Engineer: How does a nanobody grip a site that mixes aromatic and aliphatic side chains with histidines and exposed charges? The target is a nuclear transport factor 2 family protein from Flavobacterium.

Target sequence: MKNIIIVFVLLTSAISTAQDKYPQSQKELKEKIIALDSKAFEMYNTCNLEQFSTFFTEDLEFYHDKAGYSKGLDKLIESMRNYICNDLNKKVLRKPLTNTFKVYPLEGYGAILTGEHEFYMVENNSEKKTGTAKFTHVWLLIDGTWKMSRILSYDHKATE

Starting nanobody: QVQLQESGGGLVQAGGSLRLSCAASGRTNIILVMGWFRQAPGKEREFVTAITWPSGSTNYADSVKGRFTISRDNAKNTAYLQMNSLKPEDTAVYYCAGGGWFFLSNEDYYNYWGQGTQVTVSS

In silico complex, binder last:
Amino acid sequence: MKNIIIVFVLLTSAISTAQDKYPQSQKELKEKIIALDSKAFEMYNTCNLEQFSTFFTEDLEFYHDKAGYSKGLDKLIESMRNYICNDLNKKVLRKPLTNTFKVYPLEGYGAILTGEHEFYMVENNSEKKTGTAKFTHVWLLIDGTWKMSRILSYDHKATE
Amino acid sequence: QVQLQESGGGLVQAGGSLRLSCAASGRTNIILVMGWFRQAPGKEREFVTAITWPSGSTNYADSVKGRFTISRDNAKNTAYLQMNSLKPEDTAVYYCAGGGWFFLSNEDYYNYWGQGTQVTVSS
């Protein structure tokens, strides 16, 4: 005589839509924006284009000192798919120089992040620095969610 | 998805001129930069010049500045390399390359390559 007890565990997860509020201090704003940069570029570095795209506005504008201007998130993602994330054996990595980062408030609705970063090519498990650049990113707090609306990428210097 | 075909190579005497062409076909709307690289026997492939598709901005290696001119014809999806005042040290296989962002002189950022065309400059 065996009693089989099938315990049906109902996992009720409370889906909480956490909405960010604009930080009350410069320190909190800086910490928030630097954390967003880190999370977004982790997706960049792993070619998780689906998650990467969630950090941007649909009408994103991209200014590049060598490649020119583009408008639209779809164009940014298409360019990444074709030139950065097109080969499983060849990857581009972005590494921030966080000691150069500066965060300027757009009081109550956004922030400007400026800084420098390095780029590396990884091919066949060999990593080589390819150059440096300066950047300026415009972050906006839209309906409780932070999204990047402008990418300025400039002063590209190839590694000799 | 992009195919590149070079043409216009050949044998020329020092001081002469040649014009190379690079025709792009396929999904050409994804090309942001068209570049030329060259490789002499026993040497590493080196950057020669590039032109950006959106702005038409040009970049030249110091060794060819003033002698070589890159241009483009958007309607034909073709880049041209006019080579003047050719020297024996310009002898190389010339490769056309199509690429995207970042560092124009670094061949690692070029994803599409032609098969190359030989340029031989006799003294």

Analyst: It has to cover greasy surfaces without leaving polar groups buried and unpaired. Every structure and outcome here is computed, and none is measured in an assay. Numbering runs sequentially along each chain rather than by an antibody scheme. Edited positions belong to the binder, and the residues they touch belong to the target.

Engineer: The first candidate is L32D/F102E. L32 in CDR1 grazes target Y83, and F102 in CDR3 brushes H64, K66 and H156. What happens?

Analyst: Predicted binding is greatly improved, making this the running best. D32 forms a salt bridge with target K75 and hydrogen bonds with S79 and Y83. E102 lies against F119 and bonds to H64 through its backbone. Binder CDR2 also gains bonds to the target backbone at K66 and A67. Polar pairing probably beats loose hydrophobic contact here, though the edits share the credit.

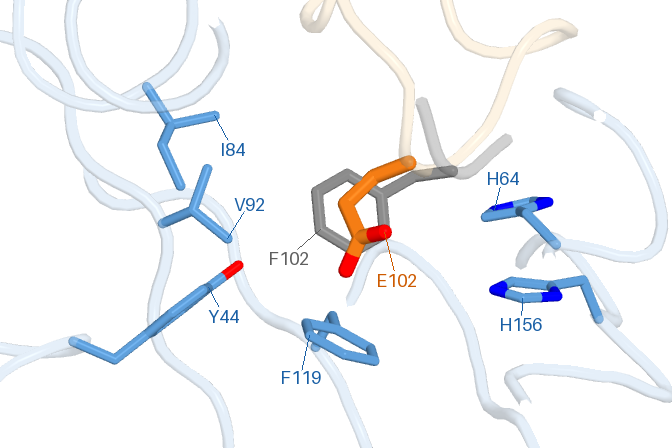
F102E is shown near target H64, F119 and H156, with the old side chain gray, the new one orange and target residues blue. Here and below, any dashes link polar atoms that lie close in one sampled model; only those that persist from model to model count as bonds in the text.

Engineer: What about I30V/Y109K? I30 in CDR1 contacts target N82 and Y83. Y109 in CDR3 rests on V92, M121 and T130, and hydrogen-bonds to T130.

Analyst: It ranks far worse, with no reliable placement on the target. Lysine probably substitutes poorly for a ring on that largely nonpolar patch, but the edits are not separated.

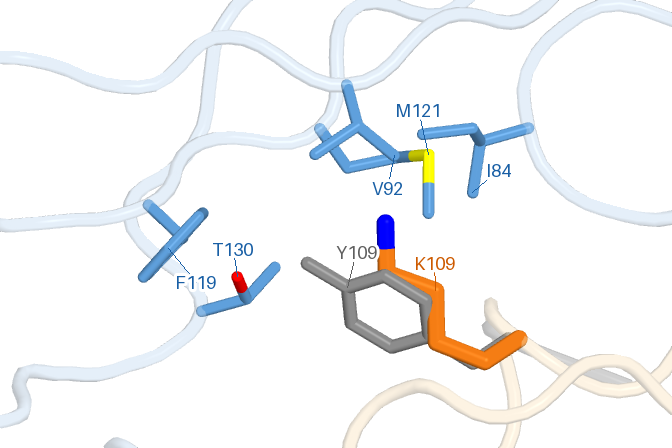
Y109K is laid onto the earlier pose near target V92, M121 and T130.

Engineer: Take D32F/T52V/G100N/E107P. D32 pairs with target K75, S79 and Y83, and T52 in CDR2 bonds to the A67 backbone. In CDR3, G100 skims Y83 and E107 has no lasting partner.

Analyst: The predicted effect is strongly negative, and the binding geometry is uncertain. Phenylalanine and valine remove hydrogen-bonding groups, while the other edits restrict the loop backbone. Any could contribute.

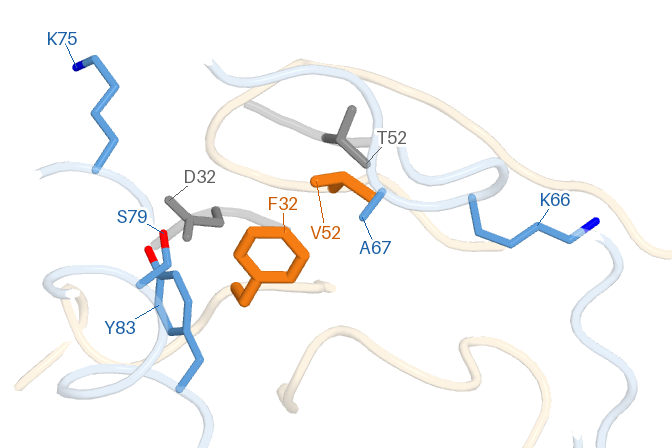
D32F and T52V are shown with target A67, K75, S79 and Y83.

Engineer: And D32L/T52V/E102F/S105G? D32 and T52 have those same partners, E102 meets target H64 and F119, and S105 in CDR3 just reaches A158.

Analyst: This is predicted to weaken binding sharply. L32 still touches target Y83, V52 touches A67, and F102 lies against H64, I84 and F119, while G105 has no partner. The polar bonds at 32, 52 and 102 disappear, and nonpolar contact apparently cannot replace them.

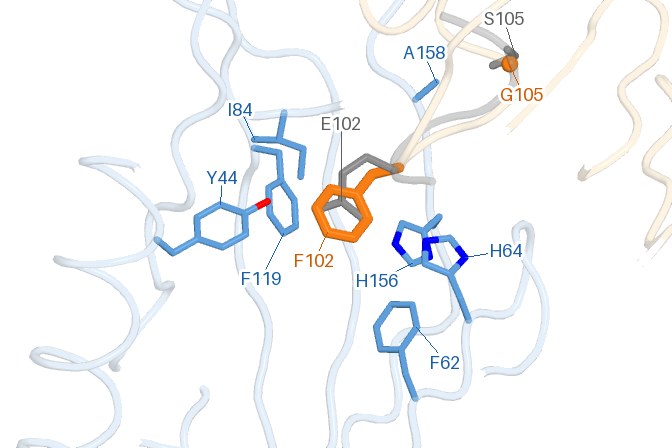
E102F and S105G appear with target H64, I84, F119 and A158.

Engineer: Consider S55K/F103Y. S55 in CDR2 bonds to the target's A67 backbone. F103 in CDR3 nestles among F119, T130 to T132 and H156 to A158.

Analyst: Predicted binding is much reduced. K55 loses its hold. Y103 gains a bond to the target's T132 backbone but leaves T130 and K157. The extra hydroxyl may shift the ring, though the lost serine bond could matter too.

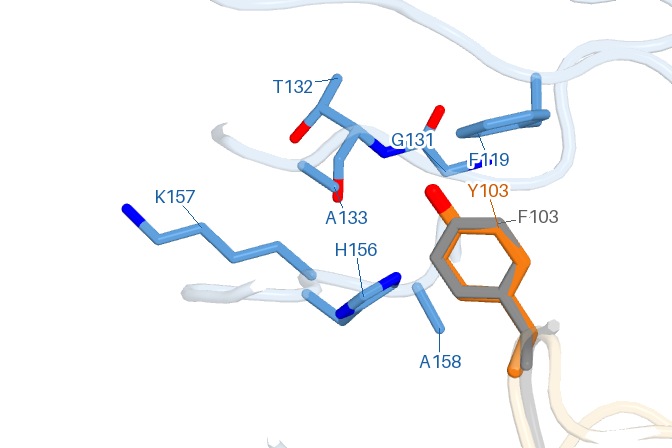
F103Y is drawn among target F119, G131, T132, H156 and A158.

Engineer: How does T52H/S55P/G100K/Y109F fare? T52 and S55 bond to the target's A67 backbone, G100 borders Y83, and Y109 covers V92, M121 and T130.

Analyst: Far worse in the ranking, and no dependable complex emerges. Three edits remove hydrogen-bonding hydroxyls and the fourth adds a long charged chain, so there is no single suspect.

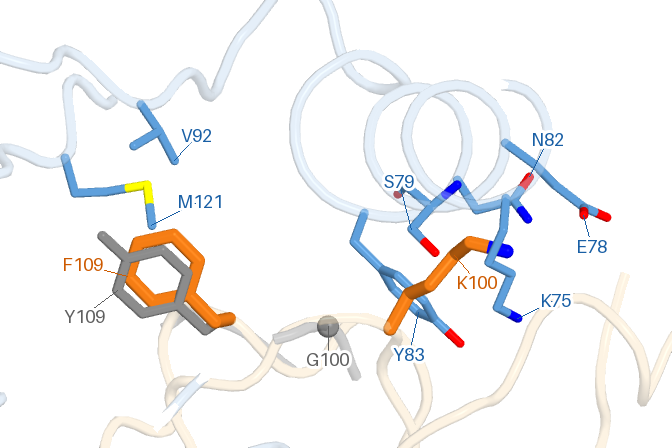
Y109F and G100K are laid onto the earlier pose near target Y83, V92 and M121.

Engineer: Next is G99Y/L104Y, both in CDR3. G99 lightly touches target Y83, and L104 leans on K66 and A67.

Analyst: These are predicted to diminish binding greatly, leaving the placement unresolved. The added rings may crowd the interface or reshape the loop.

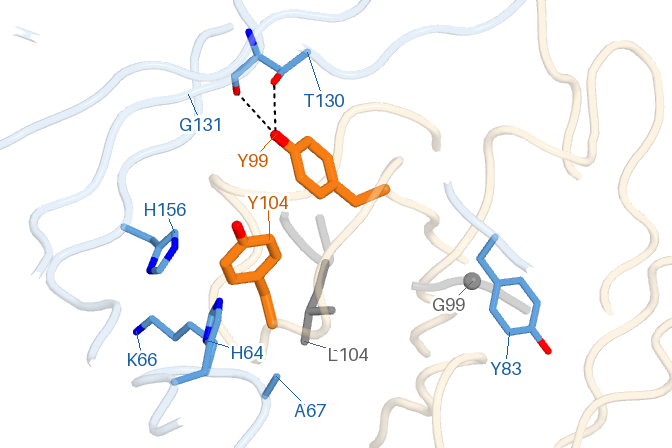
L104Y and G99Y are shown with target K66, A67 and Y83.

Engineer: What of D32F/G100N alone, replacing the aspartate paired with target K75, S79 and Y83 and the glycine beside Y83?

Analyst: The predicted effect is again strongly negative, without a trustworthy pose. This pair therefore does damage without T52V or E107P, possibly through lost polar bonds, crowding near target Y83, or both.

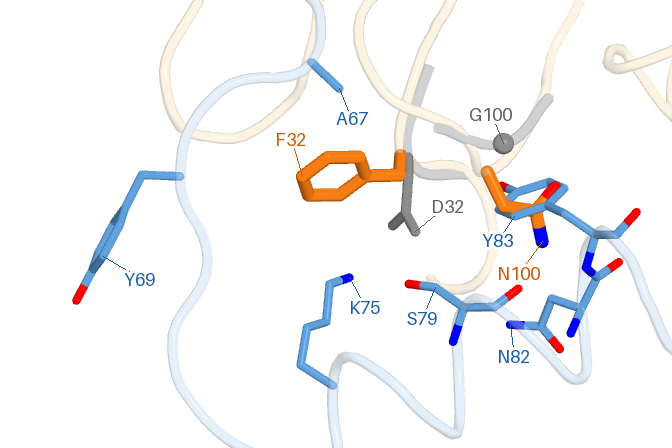
D32F and G100N are laid onto the earlier pose beside target K75, S79 and Y83.

Engineer: Then F103N/Y110H? F103 occupies the pocket between target F119 and A158, while Y110 in CDR3 grazes K90.

Analyst: Predicted binding is heavily reduced, and the nanobody finds no clear position. Small, polar asparagine probably cannot replace the ring's broad contact, although Y110H may contribute.

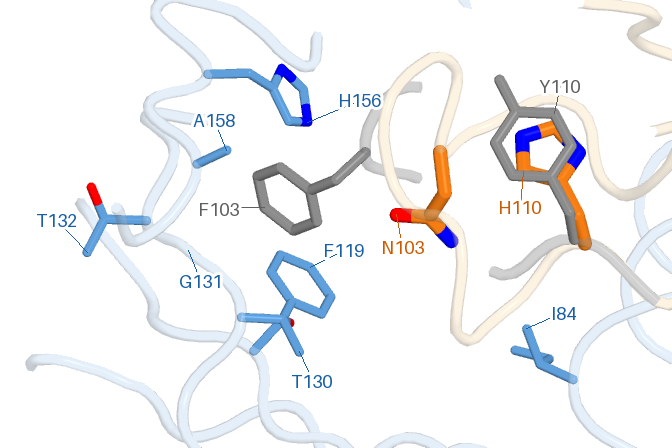
F103N and Y110H are laid onto the earlier pose near target F119, T130, H156 and A158.

Engineer: How about N59E/G98L? N59 in CDR2 bonds to the target's K66 backbone, and G98 in CDR3 makes no consistent contact.

Analyst: It ranks better and becomes the running best. L98 now rests against target Y83, and binder I30 spreads onto E78, S79 and Y83. E59 only brushes K66, and D32 gives up its bonds to K75 and S79, so those seem dispensable. Fuller coverage of the tyrosine plausibly explains the gain.

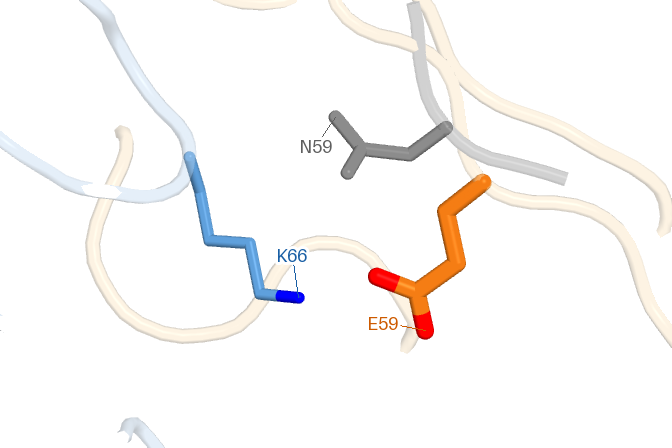
N59E is shown beside target K66.

Engineer: From there, what does G99D/F103R do? G99 skims target Y83, and F103 sits in its pocket by F119 and H156.

Analyst: It is predicted to weaken binding severely, with no credible docking arrangement. Arginine would bring charge into a pocket that seems to prefer a neutral ring, and aspartate may disturb the loop.

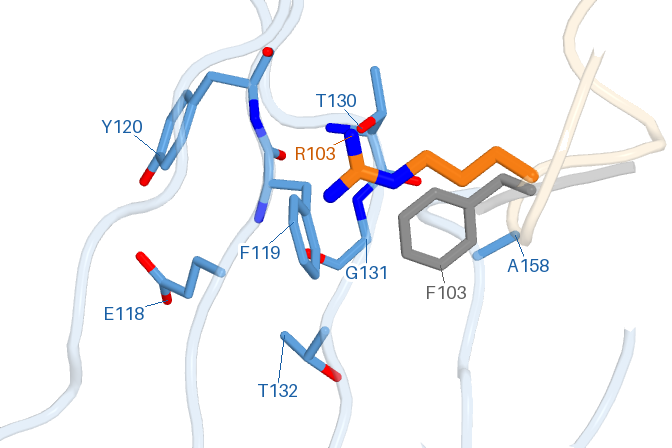
F103R is laid onto the earlier pose among target F119, T130, T132 and A158.

Engineer: And S55T/L98G? S55 now only brushes target K66, A67 and G68, while L98 contacts Y83.

Analyst: Predicted binding is reduced. T55 reaches target Y69, but G98 touches nothing and binder I30 withdraws from E78 and S79. Binder W101 picks up Y83, apparently without compensating. This supports leucine at 98, although S55T prevents a clean comparison.

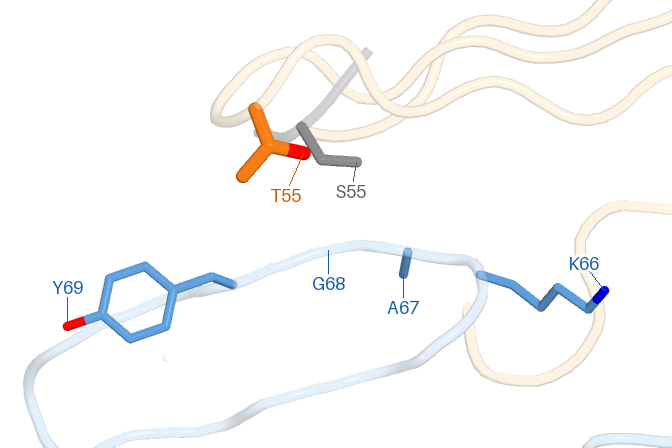
S55T appears with target K66, A67, G68 and Y69.

Engineer: Suppose L98M/F103D, changing the leucine on target Y83 and the phenylalanine between F119 and A158.

Analyst: That ranks far worse. M98 hardly reaches target Y83, and D103 keeps only faint contact with T130 and A158. A short carboxylate probably leaves the pocket unfilled and is costly to strip of water.

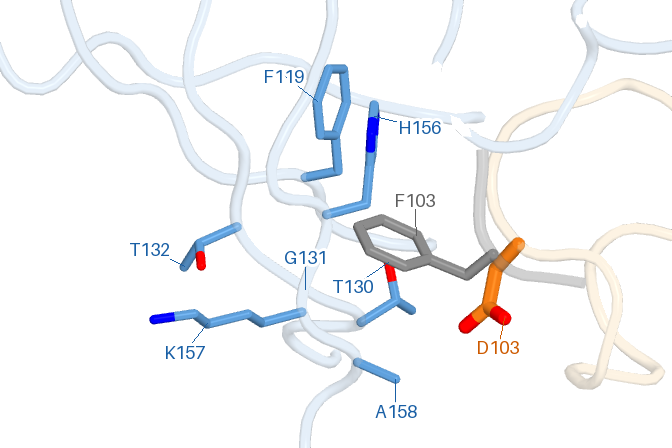
F103D is drawn with target F119, T130, H156 and A158.

Engineer: What happens with D32Y/G99N? D32 rests on target Y83 and hydrogen-bonds to it, while G99 grazes the same residue.

Analyst: The predicted effect is negative and large. Y32 lies against target S79 and Y83 without the hydrogen bond, and N99 adds no real contact. Binder I30 slips off S79 and I31 off F62, suggesting that the added bulk displaces CDR1.

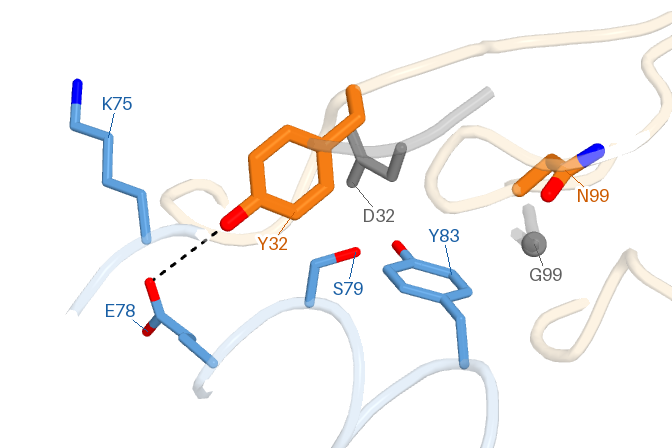
D32Y and G99N are shown near target K75, E78, S79 and Y83.

Engineer: Consider E102Y/L104W. E102 now hydrogen-bonds to target H64 and H156 and touches F119. L104 leans on K66.

Analyst: They are predicted to diminish binding. Y102 bonds to target Y44 and contacts I84, V92 and F119, but loses both histidine bonds. W104 still meets only K66. The histidines likely suit a carboxylate better than a ring, though tryptophan may share the cost.

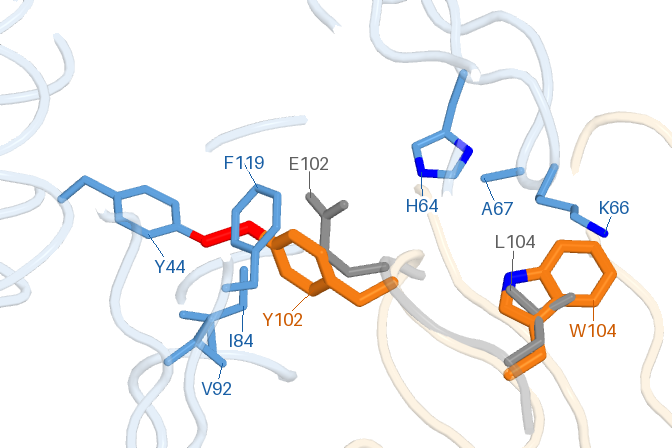
E102Y and L104W appear with target Y44, H64, K66, I84 and F119.

Engineer: And I30V/V33A/S57V/S105G? I30 touches target K75, E78, S79, N82 and Y83. V33 in CDR1 has no partner, S57 in CDR2 grazes K66, and S105 grazes A158.

Analyst: Predicted binding is improved, giving a new running best. V30 keeps target E78, S79 and Y83, V57 settles against K66, and A33 and G105 make no contact. Binder T28 gains a bond to N82, S55 bonds to the Y69 backbone, and P54 meets S70. Smaller side chains may let the loops seat better, but no edit is isolated. I30V and S105G also appear in poorer candidates, which suggests their companions there carry the penalty.

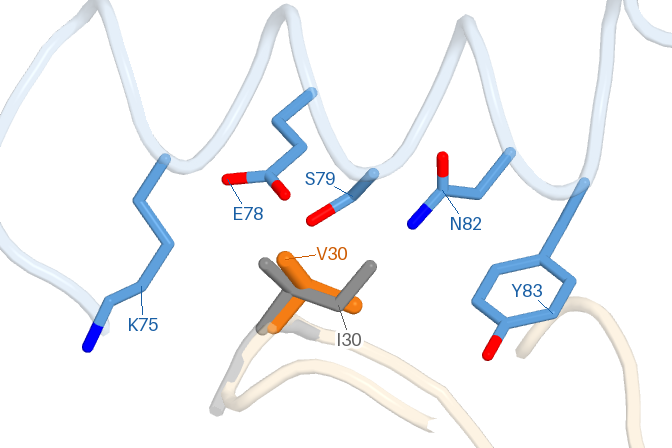
I30V is shown with target K75, E78, S79, N82 and Y83.

Engineer: Which design comes out best overall?

Analyst: That one, which ranks far better than the start and has a confidently modelled interface. It carries I30V/L32D/V33A/S57V/N59E/G98L/F102E/S105G.

Final nanobody: QVQLQESGGGLVQAGGSLRLSCAASGRTNVIDAMGWFRQAPGKEREFVTAITWPSGVTEYADSVKGRFTISRDNAKNTAYLQMNSLKPEDTAVYYCALGGWEFLGNEDYYNYWGQGTQVTVSS

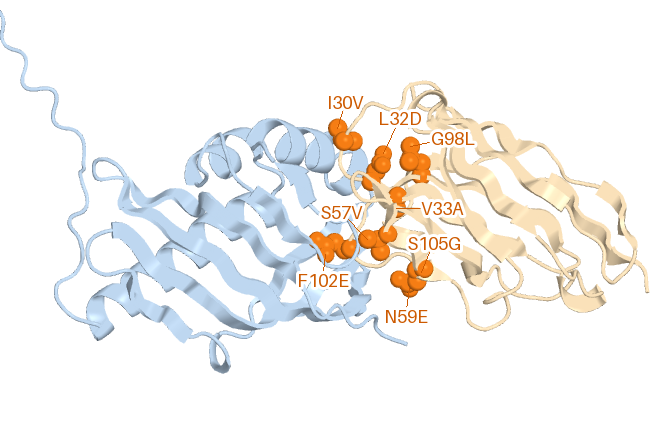
The final complex is shown with the target pale blue, the binder pale orange and side chains that differ from the start as orange spheres.

Engineer: So what does this target want from a binder?

Analyst: The predictions favor phenylalanine at binder 103, in the pocket by target F119 and A158, and tyrosine at 109, over V92, M121 and T130. They favor glutamate at 102 for target H64 and H156, and V30, D32 and L98 around target Y83. Binder I31 and W101, never varied, supply broad hydrophobic contact around target F62 and S79. In CDR2, T52 and S55 offer small hydroxyl side chains to the target backbone, while V57 touches K66 and E59 forms a salt bridge with it in the final model.

The predictions disfavor polar or charged replacements at binder 103, hydrophobic or aromatic ones at 32 and 102, larger rings at 104, and side chains on the glycines at 99 and 100. Because every candidate combines edits, these preferences are inferred from recurring patterns.